Engineer: The target is a YwqK family antitoxin from Bacteroidota: MTRVHLLLLFLIAALPAKSQNQLDEKGLKTGHWKMEYPNGKTLYEATFMEGKPVGEMIRYYENGTVRARMMFDTTLDRSYTHLYYENGKSAAEGWYLEKKKDSVWTYYSQFDGSVRIREPYEKGLLHGKVSLYYSSGAISEEVSWENQIKKGDWTQYYNTGNVRLSGQYIDDQLHGPYKVFYPDGTLKVTGDYIHNKSNGTWSFYDESGDEVYTLEYLSGQPVDQEKYDQWVQDSFANYKIIVEPESIQQQ
The starting design is a 65-residue minibinder: MLTIDELEKLLRALESIATSLFFDDDDADDGENIQEIAFFLREYIIFLREQADDMEAYAELVRGR

Predicted starting complex, target first:
Amino acid sequence: MTRVHLLLLFLIAALPAKSQNQLDEKGLKTGHWKMEYPNGKTLYEATFMEGKPVGEMIRYYENGTVRARMMFDTTLDRSYTHLYYENGKSAAEGWYLEKKKDSVWTYYSQFDGSVRIREPYEKGLLHGKVSLYYSSGAISEEVSWENQIKKGDWTQYYNTGNVRLSGQYIDDQLHGPYKVFYPDGTLKVTGDYIHNKSNGTWSFYDESGDEVYTLEYLSGQPVDQEKYDQWVQDSFANYKIIVEPESIQQQ
Amino acid sequence: MLTIDELEKLLRALESIATSLFFDDDDADDGENIQEIAFFLREYIIFLREQADDMEAYAELVRGR
């Protein structure tokens, strides 16, 4: 073995053992970190600088599939996060800013991978229009939020794109005009709410467009209790349980 | 049984708790576990909304205020 071989072996042996899970002189996480479940499978992998994650952090389910991928931009105190179901399909994605949800978060179906919900956040609070989708990709519902409180328009749609329902929120309560439509777009119900309580005239229509019933409400209470009771009875008559009087009578 | 509105309030509470725990090294596992419950709850709420669409006619006919 030559002097060059001995020097190379000494240099290799003198290299610091590259280790993970280290702390810096201040006791803060530094370098590559790999943490494990009790069964020895990886819980997360990340890189730290002065105790803060930098670049990508990957967190895992106990079965070894990816649970979360977070891309940290430490300069701006933000991270773009992808969350996954245990079956490996996307579950959600969006920004954290200053450790709070920010901008639009997207949520996916675990069954077919379609987008189901989009939620706009500002400083960790719902702010703007939350959108829900049918598996077809057609919009199914829009709800307006302001600082975590429902405020503004509320609209539901049939899978065809026709409006099914429209209403208004103020302070998480139904307030103002309220309409329900048949699938062909003809009016089915119209009325008003005041603080989640029916108020004024509520009108009910059939698919031909004919008004078939009206009810008057004052602060959620029917003005004419007998008319209300009759409307309830008429509504239940459409579900009547058929008792066969002829079979009973023949006995 | 909880209404869709009550389940939605529960969902918002779970999401808030999960987010606060994600960024604590000691509690990140708890945050992830709560987030998984929140994902299940989101799917359950979607399922209920899809069923309610088929039965909305009856709900409107018998809805009392």
Where does it sit?

Analyst: Its two helices lie across the target's strands. Binder F22 and F23 on helix 1 rest on target Y96, while F39 on helix 2 meets a patch including target Y85 and Y107. Salt bridges surround them, mostly between binder acids and target lysines or arginines. Nothing here is measured; every structure and outcome is a model's prediction.

Engineer: Each step mutates the best design so far, the reference. Rate D29W/E36Y/L61Q/R65Q as a change to binding.

Analyst: Harmful, the model predicts, so the starting design stays. Binder D29 and E36 lose salt bridges to target R59 and R67. W29 rests on target Y37 instead, and Y36 only grazes target Y61. Positions 61 and 65 of the binder have no lasting contact either way, so the aromatic replacements are the likelier cause.

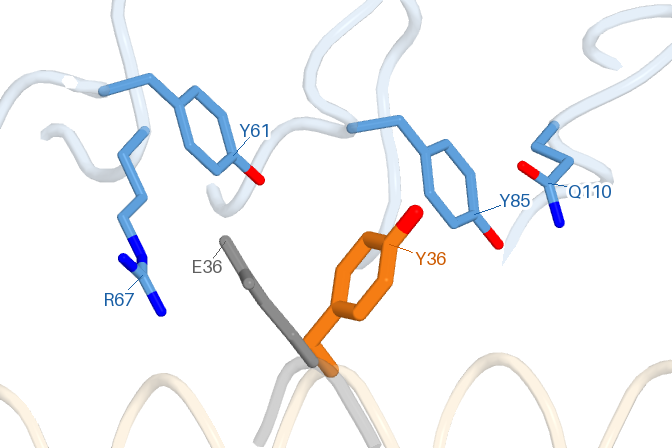
E36Y, with the old side chain gray, the new one orange, and target Y61, R67, Y85 and Q110 blue. Only one of the repeated predictions is pictured each time, with dashes for its possible hydrogen bonds; some don't hold up in repeat predictions, and the text doesn't count them.

Engineer: Does F40D bind more tightly or more loosely than the reference?

Analyst: Neither; predicted binding is similar, and it isn't kept. F40, on helix 2, has no stable partner, and the aspartate merely brushes target Q110 as the binder shifts. The position seems to contribute little here.

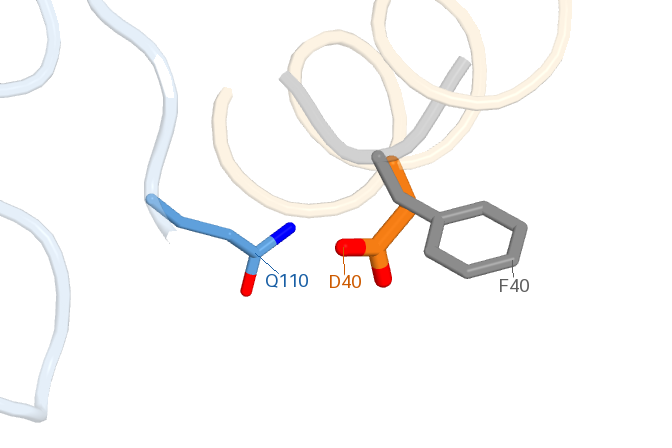
F40D beside target Q110.

Engineer: Is it true that E32D/Q35D/I46E binds more poorly, or not?

Analyst: Yes, it's predicted to be weaker, and is dropped. D32 keeps the salt bridge to target R59 but not R67, and D35 nearly loses target L83. E46 pairs with target R116 but gives up isoleucine's packing against R116 and I117. The pose moves too. The new charges apparently don't repay the lost packing, though no mutation is isolated.

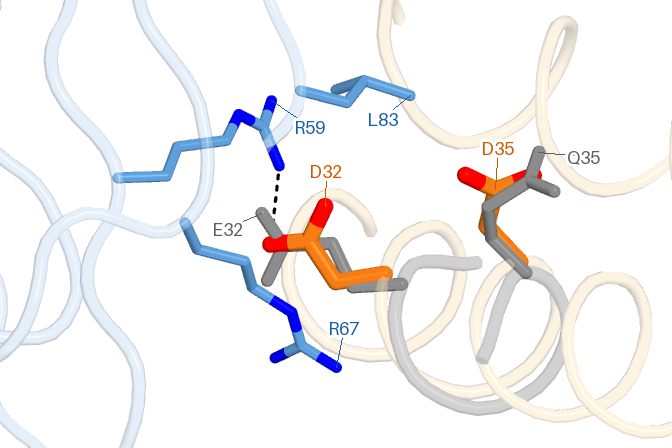
E32D/Q35D with target R59, R67 and L83.

Engineer: Is R12G worse at binding than the reference?

Analyst: Yes, worse in the prediction, so R12 stays. From helix 1, it forms a salt bridge with target E119 and lies against L126. Glycine does neither, and the binder shifts. Its flexibility may also weaken the helix.

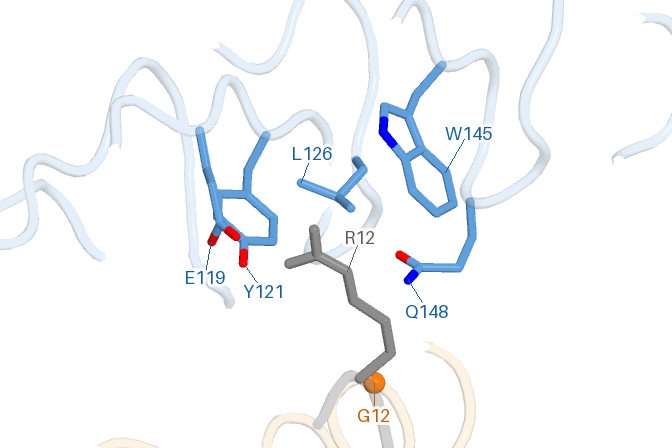
R12G with target E119, Y121, L126 and Q148.

Engineer: Rate E15R/E43R/A57S/R65T.

Analyst: Very harmful, by the prediction, and discarded. The model can't place this variant reliably. In the reference, E15 pairs with target K101 and E43 hydrogen-bonds to the backbone of target Q110, while A57 and R65 have no regular partners. That points toward the charge reversals without separating them.

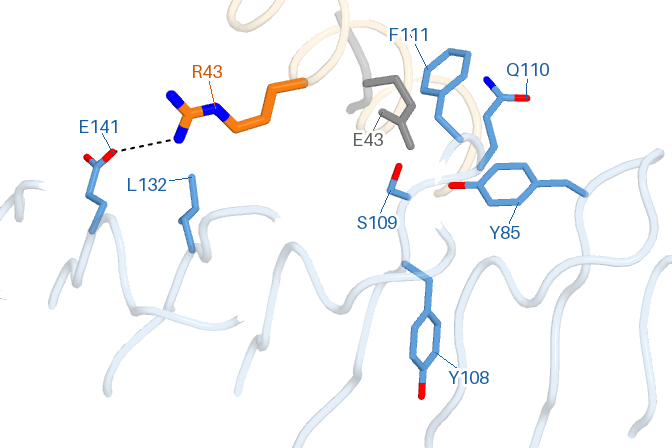
E43R with target Y85, Y108, S109 and Q110.

Engineer: Does I46L tighten or loosen binding?

Analyst: It's predicted to tighten it, and becomes the reference. Leucine on helix 2 keeps the packing against target R116 and I117 and also reaches L132. It is the same size as isoleucine but branches farther from the backbone, which probably fits this patch better and generally suits a helix.

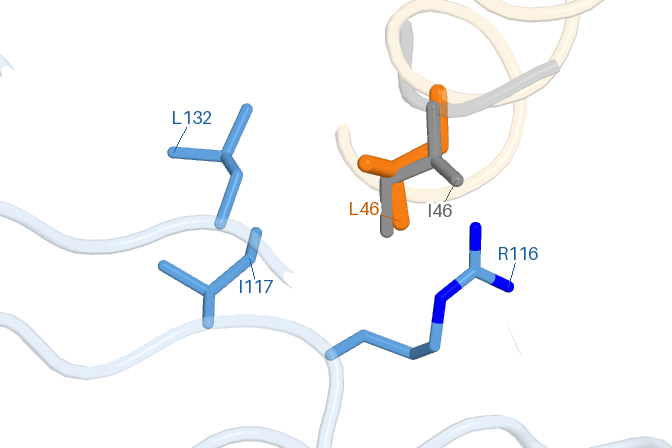
I46L with target R116, I117 and L132.

Engineer: Would it be true or false to say E15K binds more poorly?

Analyst: True, far more poorly in the model, so E15 stays. This helix 1 glutamate pairs with target K101, despite lying near the target's acidic E119. With lysine, no dependable pose emerges. Turning attraction to K101 into repulsion is the likely reason.

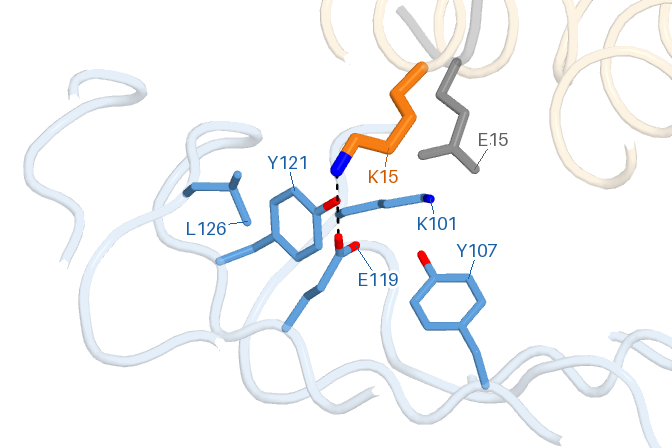
E15K with target K101, Y107 and E119.

Engineer: Is N33D worse than the reference?

Analyst: No, they're computed to be comparable, and N33 remains. On helix 2, its hydrogen bond to target R67 becomes a salt bridge. The added attraction may be offset by the cost of pulling a charge away from water.

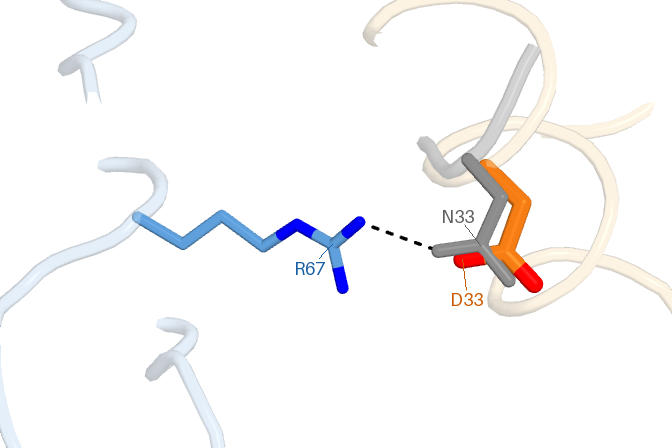
N33D beside target R67.

Engineer: How do you rate F23V/D25K/R42P?

Analyst: Severely harmful, the model suggests, and not adopted. No reliable placement is found. In the reference, F23 nestles against target M70, Y96 and K99, loop residue D25 skims target K29, and R42 lies on target Y107 while pairing with E119. Valine could leave a gap, lysine could repel K29, and proline could break helix 2; any might contribute.

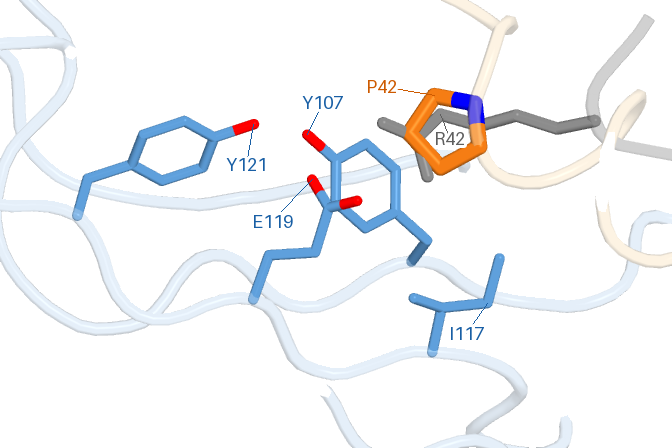
R42P with target Y107, I117, E119 and Y121.

Engineer: Does D29E/E32L/E36M/R49I bind more tightly or more loosely?

Analyst: More tightly, as modelled, and these helix 2 mutations join I46L in the reference. In a shifted pose, the longer E29 bridges target R59 as well as R67 and touches target L43. L32 loses glutamate's salt bridges but still leans on R67. M36 gives up polar bonds to target R67 and Y61, and packs against both Y61 and Y85. I49 loses the bridge to target E141 and makes only glancing contact. Better reach and nonpolar packing may outweigh the lost charge pairs, but the credit belongs to the set.

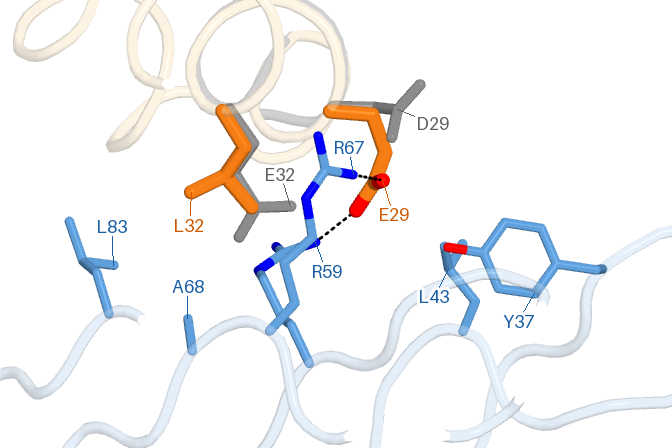
D29E/E32L with target L43, R59, R67 and A68.

Engineer: Is it the case that E60R binds more poorly?

Analyst: No, predicted binding is comparable, and the reference stands. Neither side chain, late in helix 2, holds a contact with the target, which probably explains why reversing this charge matters little.

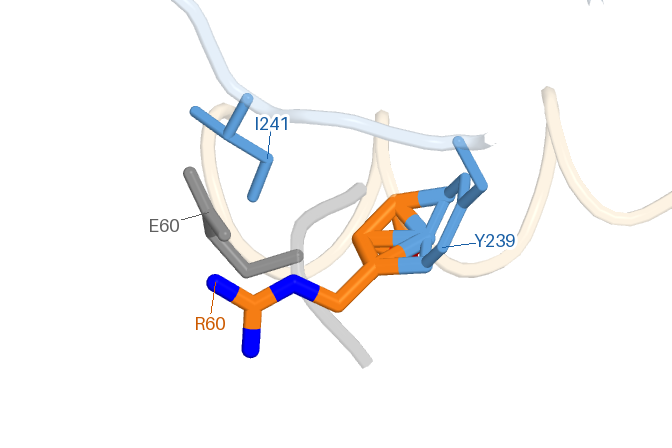
E60R with target Y239 and I241, the old binder overlaid on the new pose.

Engineer: Is E15Q/F23D/R63L worse at binding?

Analyst: Yes, predicted to be much worse, and rejected. Its position on the target is uncertain. Q15 lacks the charge that pairs with target K101, and D23 replaces the ring lying on target M70 and Y96. R63 has no persistent contact to lose, so suspicion falls on the helix 1 mutations.

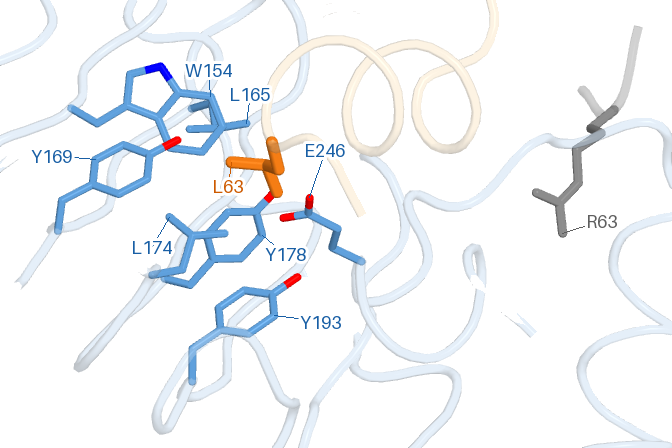
R63L with target W154, L165 and Y178, the variant overlaid on the earlier design's pose.

Engineer: Rate E29D/E43A/D53S/M55R as a modification.

Analyst: Harmful, according to the model, so it's set aside. The binder shifts, and D29 keeps its salt bridges but no longer reaches target L43. Binder A43 loses light contacts around target S109, S53 settles against target R164, and position 55 remains marginal. Shortening residues 29 and 43 may cost useful contact, though the effects can't be separated.

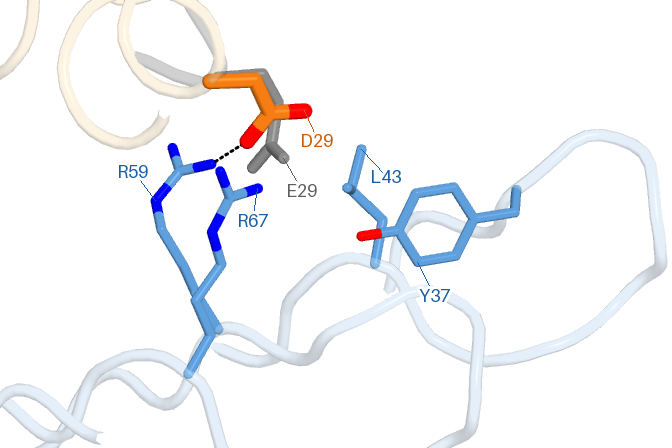
E29D with target Y37, L43, R59 and R67.

Engineer: Is F23M tighter or looser than the reference?

Analyst: Neither; it's expected to bind about as well, and F23 stays. Methionine loses target M70 but still packs against Y96 and K99, so another large nonpolar side chain seems adequate on this end of helix 1.

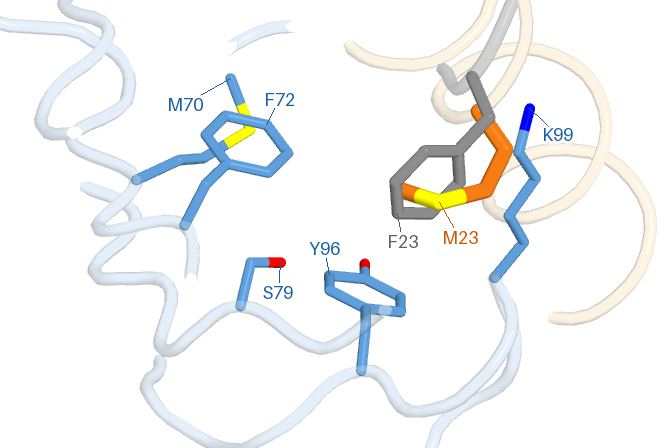
F23M with target M70, Y96 and K99.

Engineer: Is it true that F23D binds more poorly, or does it hold up?

Analyst: It's predicted to bind far more poorly, and is dropped. Aspartate gains a salt bridge to target K99 but loses the ring's packing, and as the pose moves, binder F22 also leaves target M70. Since methionine is tolerated, the site appears to need nonpolar bulk more than a matching charge.

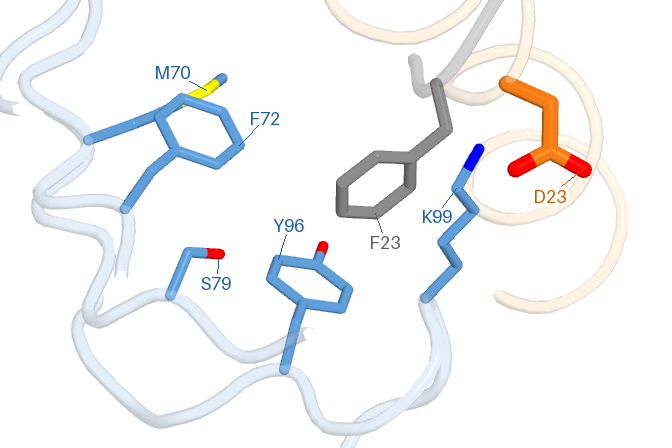
F23D with target M70, Y96 and K99.

Engineer: Is E15D/L32Q/R63E worse than the reference?

Analyst: Yes, worse as computed, so nothing carries forward. D15 still pairs with target K101 but now sits near the like charge of E119. Q32 keeps leucine's contact with target R67, and position 63 stays unengaged. The binder shifts, and its E29 loses target L43, R59 and R67, which may be the main cost. Which mutation causes that is unclear.

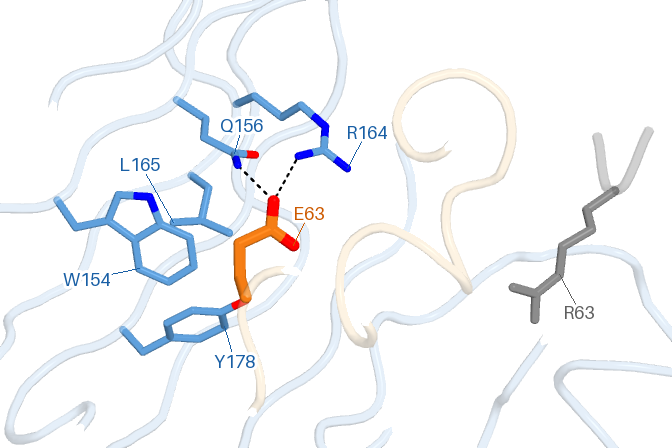
R63E with target W154, R164 and Y178, the old binder overlaid on the new pose.

Engineer: Rate L32Q/Q35D/E60R.

Analyst: Strongly harmful in the prediction; the reference holds. Q32 lies against target R59 and R67, D35 slips from target L83 and edges toward K101, and R60 grazes target S235. In the altered pose, binder E15 loses its bridge to K101, and binder E29 loses target L43 and R59. E60R alone is neutral, which implicates the other two. Both sets containing Q35D fare poorly, perhaps because aspartate is too short and polar to cover L83.

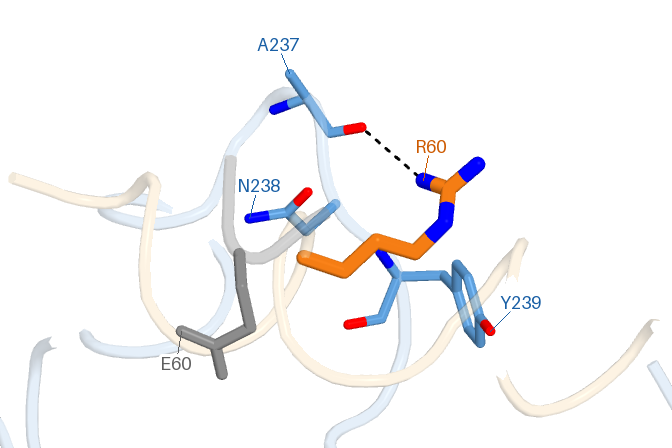
E60R with target A237, N238 and Y239, the old binder overlaid on the new pose.

Engineer: Does F39I/E43F/R63F bind more tightly or more loosely?

Analyst: More tightly, the model predicts, making it the reference. Where E43 only skims the surface, F43 packs against target Y107, Y108, S109, R116 and I117. One helical turn away, the smaller I39 keeps target Y85 and Y107 but releases L83, A91 and A92. Position 63, previously free, gains a backbone hydrogen bond with target Y228. The pose adjusts, adding hydrogen bonds from binder R12 and Q35 to target Y121 and Y96, respectively. Moving the aromatic bulk along helix 2 plausibly helps, but no variant isolates that.

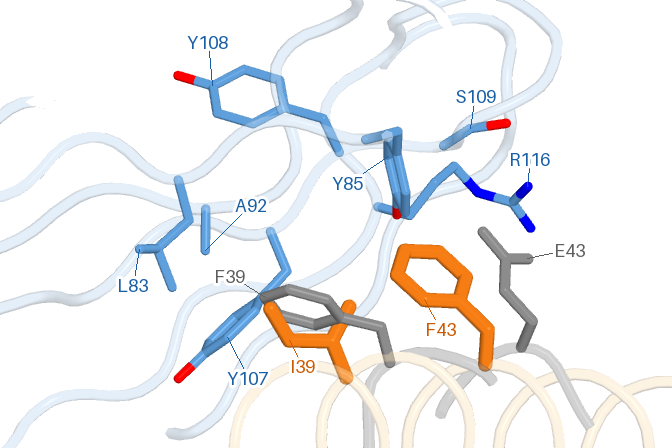
F39I/E43F with target Y85, Y107, Y108, S109 and R116.

Engineer: Which design is best overall?

Analyst: That one, carrying D29E/E32L/E36M/F39I/E43F/I46L/R49I/R63F. It has a confidently modelled interface and is predicted to bind far better than the start. Its sequence is: MLTIDELEKLLRALESIATSLFFDDDDAEDGLNIQMIAIFLRFYILFLIEQADDMEAYAELVFGR

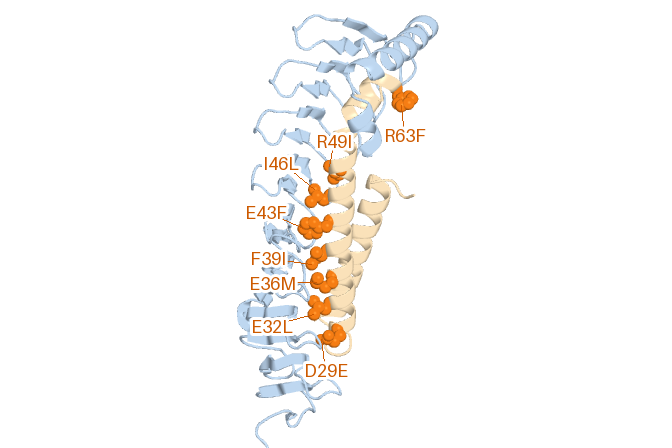
The final complex, with the target pale blue, the binder pale orange, and side chains that differ from the start as orange spheres.

Engineer: What does this target want from a binder?

Analyst: The predictions favor nonpolar packing over its strands, bordered by matched charges. The clearest evidence comes from single mutations: binder position 12 favors arginine for target E119 and L126, position 15 glutamate for target K101, position 23 a large hydrophobic side chain for target Y96, and position 46 leucine for target R116 and L132.

Less directly, grouped mutations favor glutamate at binder position 29 for target R59 and R67, glutamine at 35 for target L83, and a nonpolar helix 2 face of L32, M36, I39 and F43. Binder R42 also keeps its hold on target Y107 and E119.

The predictions argue against a positive charge at 15, aspartate at 23 and glycine at 12, and more tentatively against aspartate at 35 or proline at 42. Adding a salt bridge isn't enough: at 33 it brings no predicted gain, and at 23 it fails to replace the lost packing.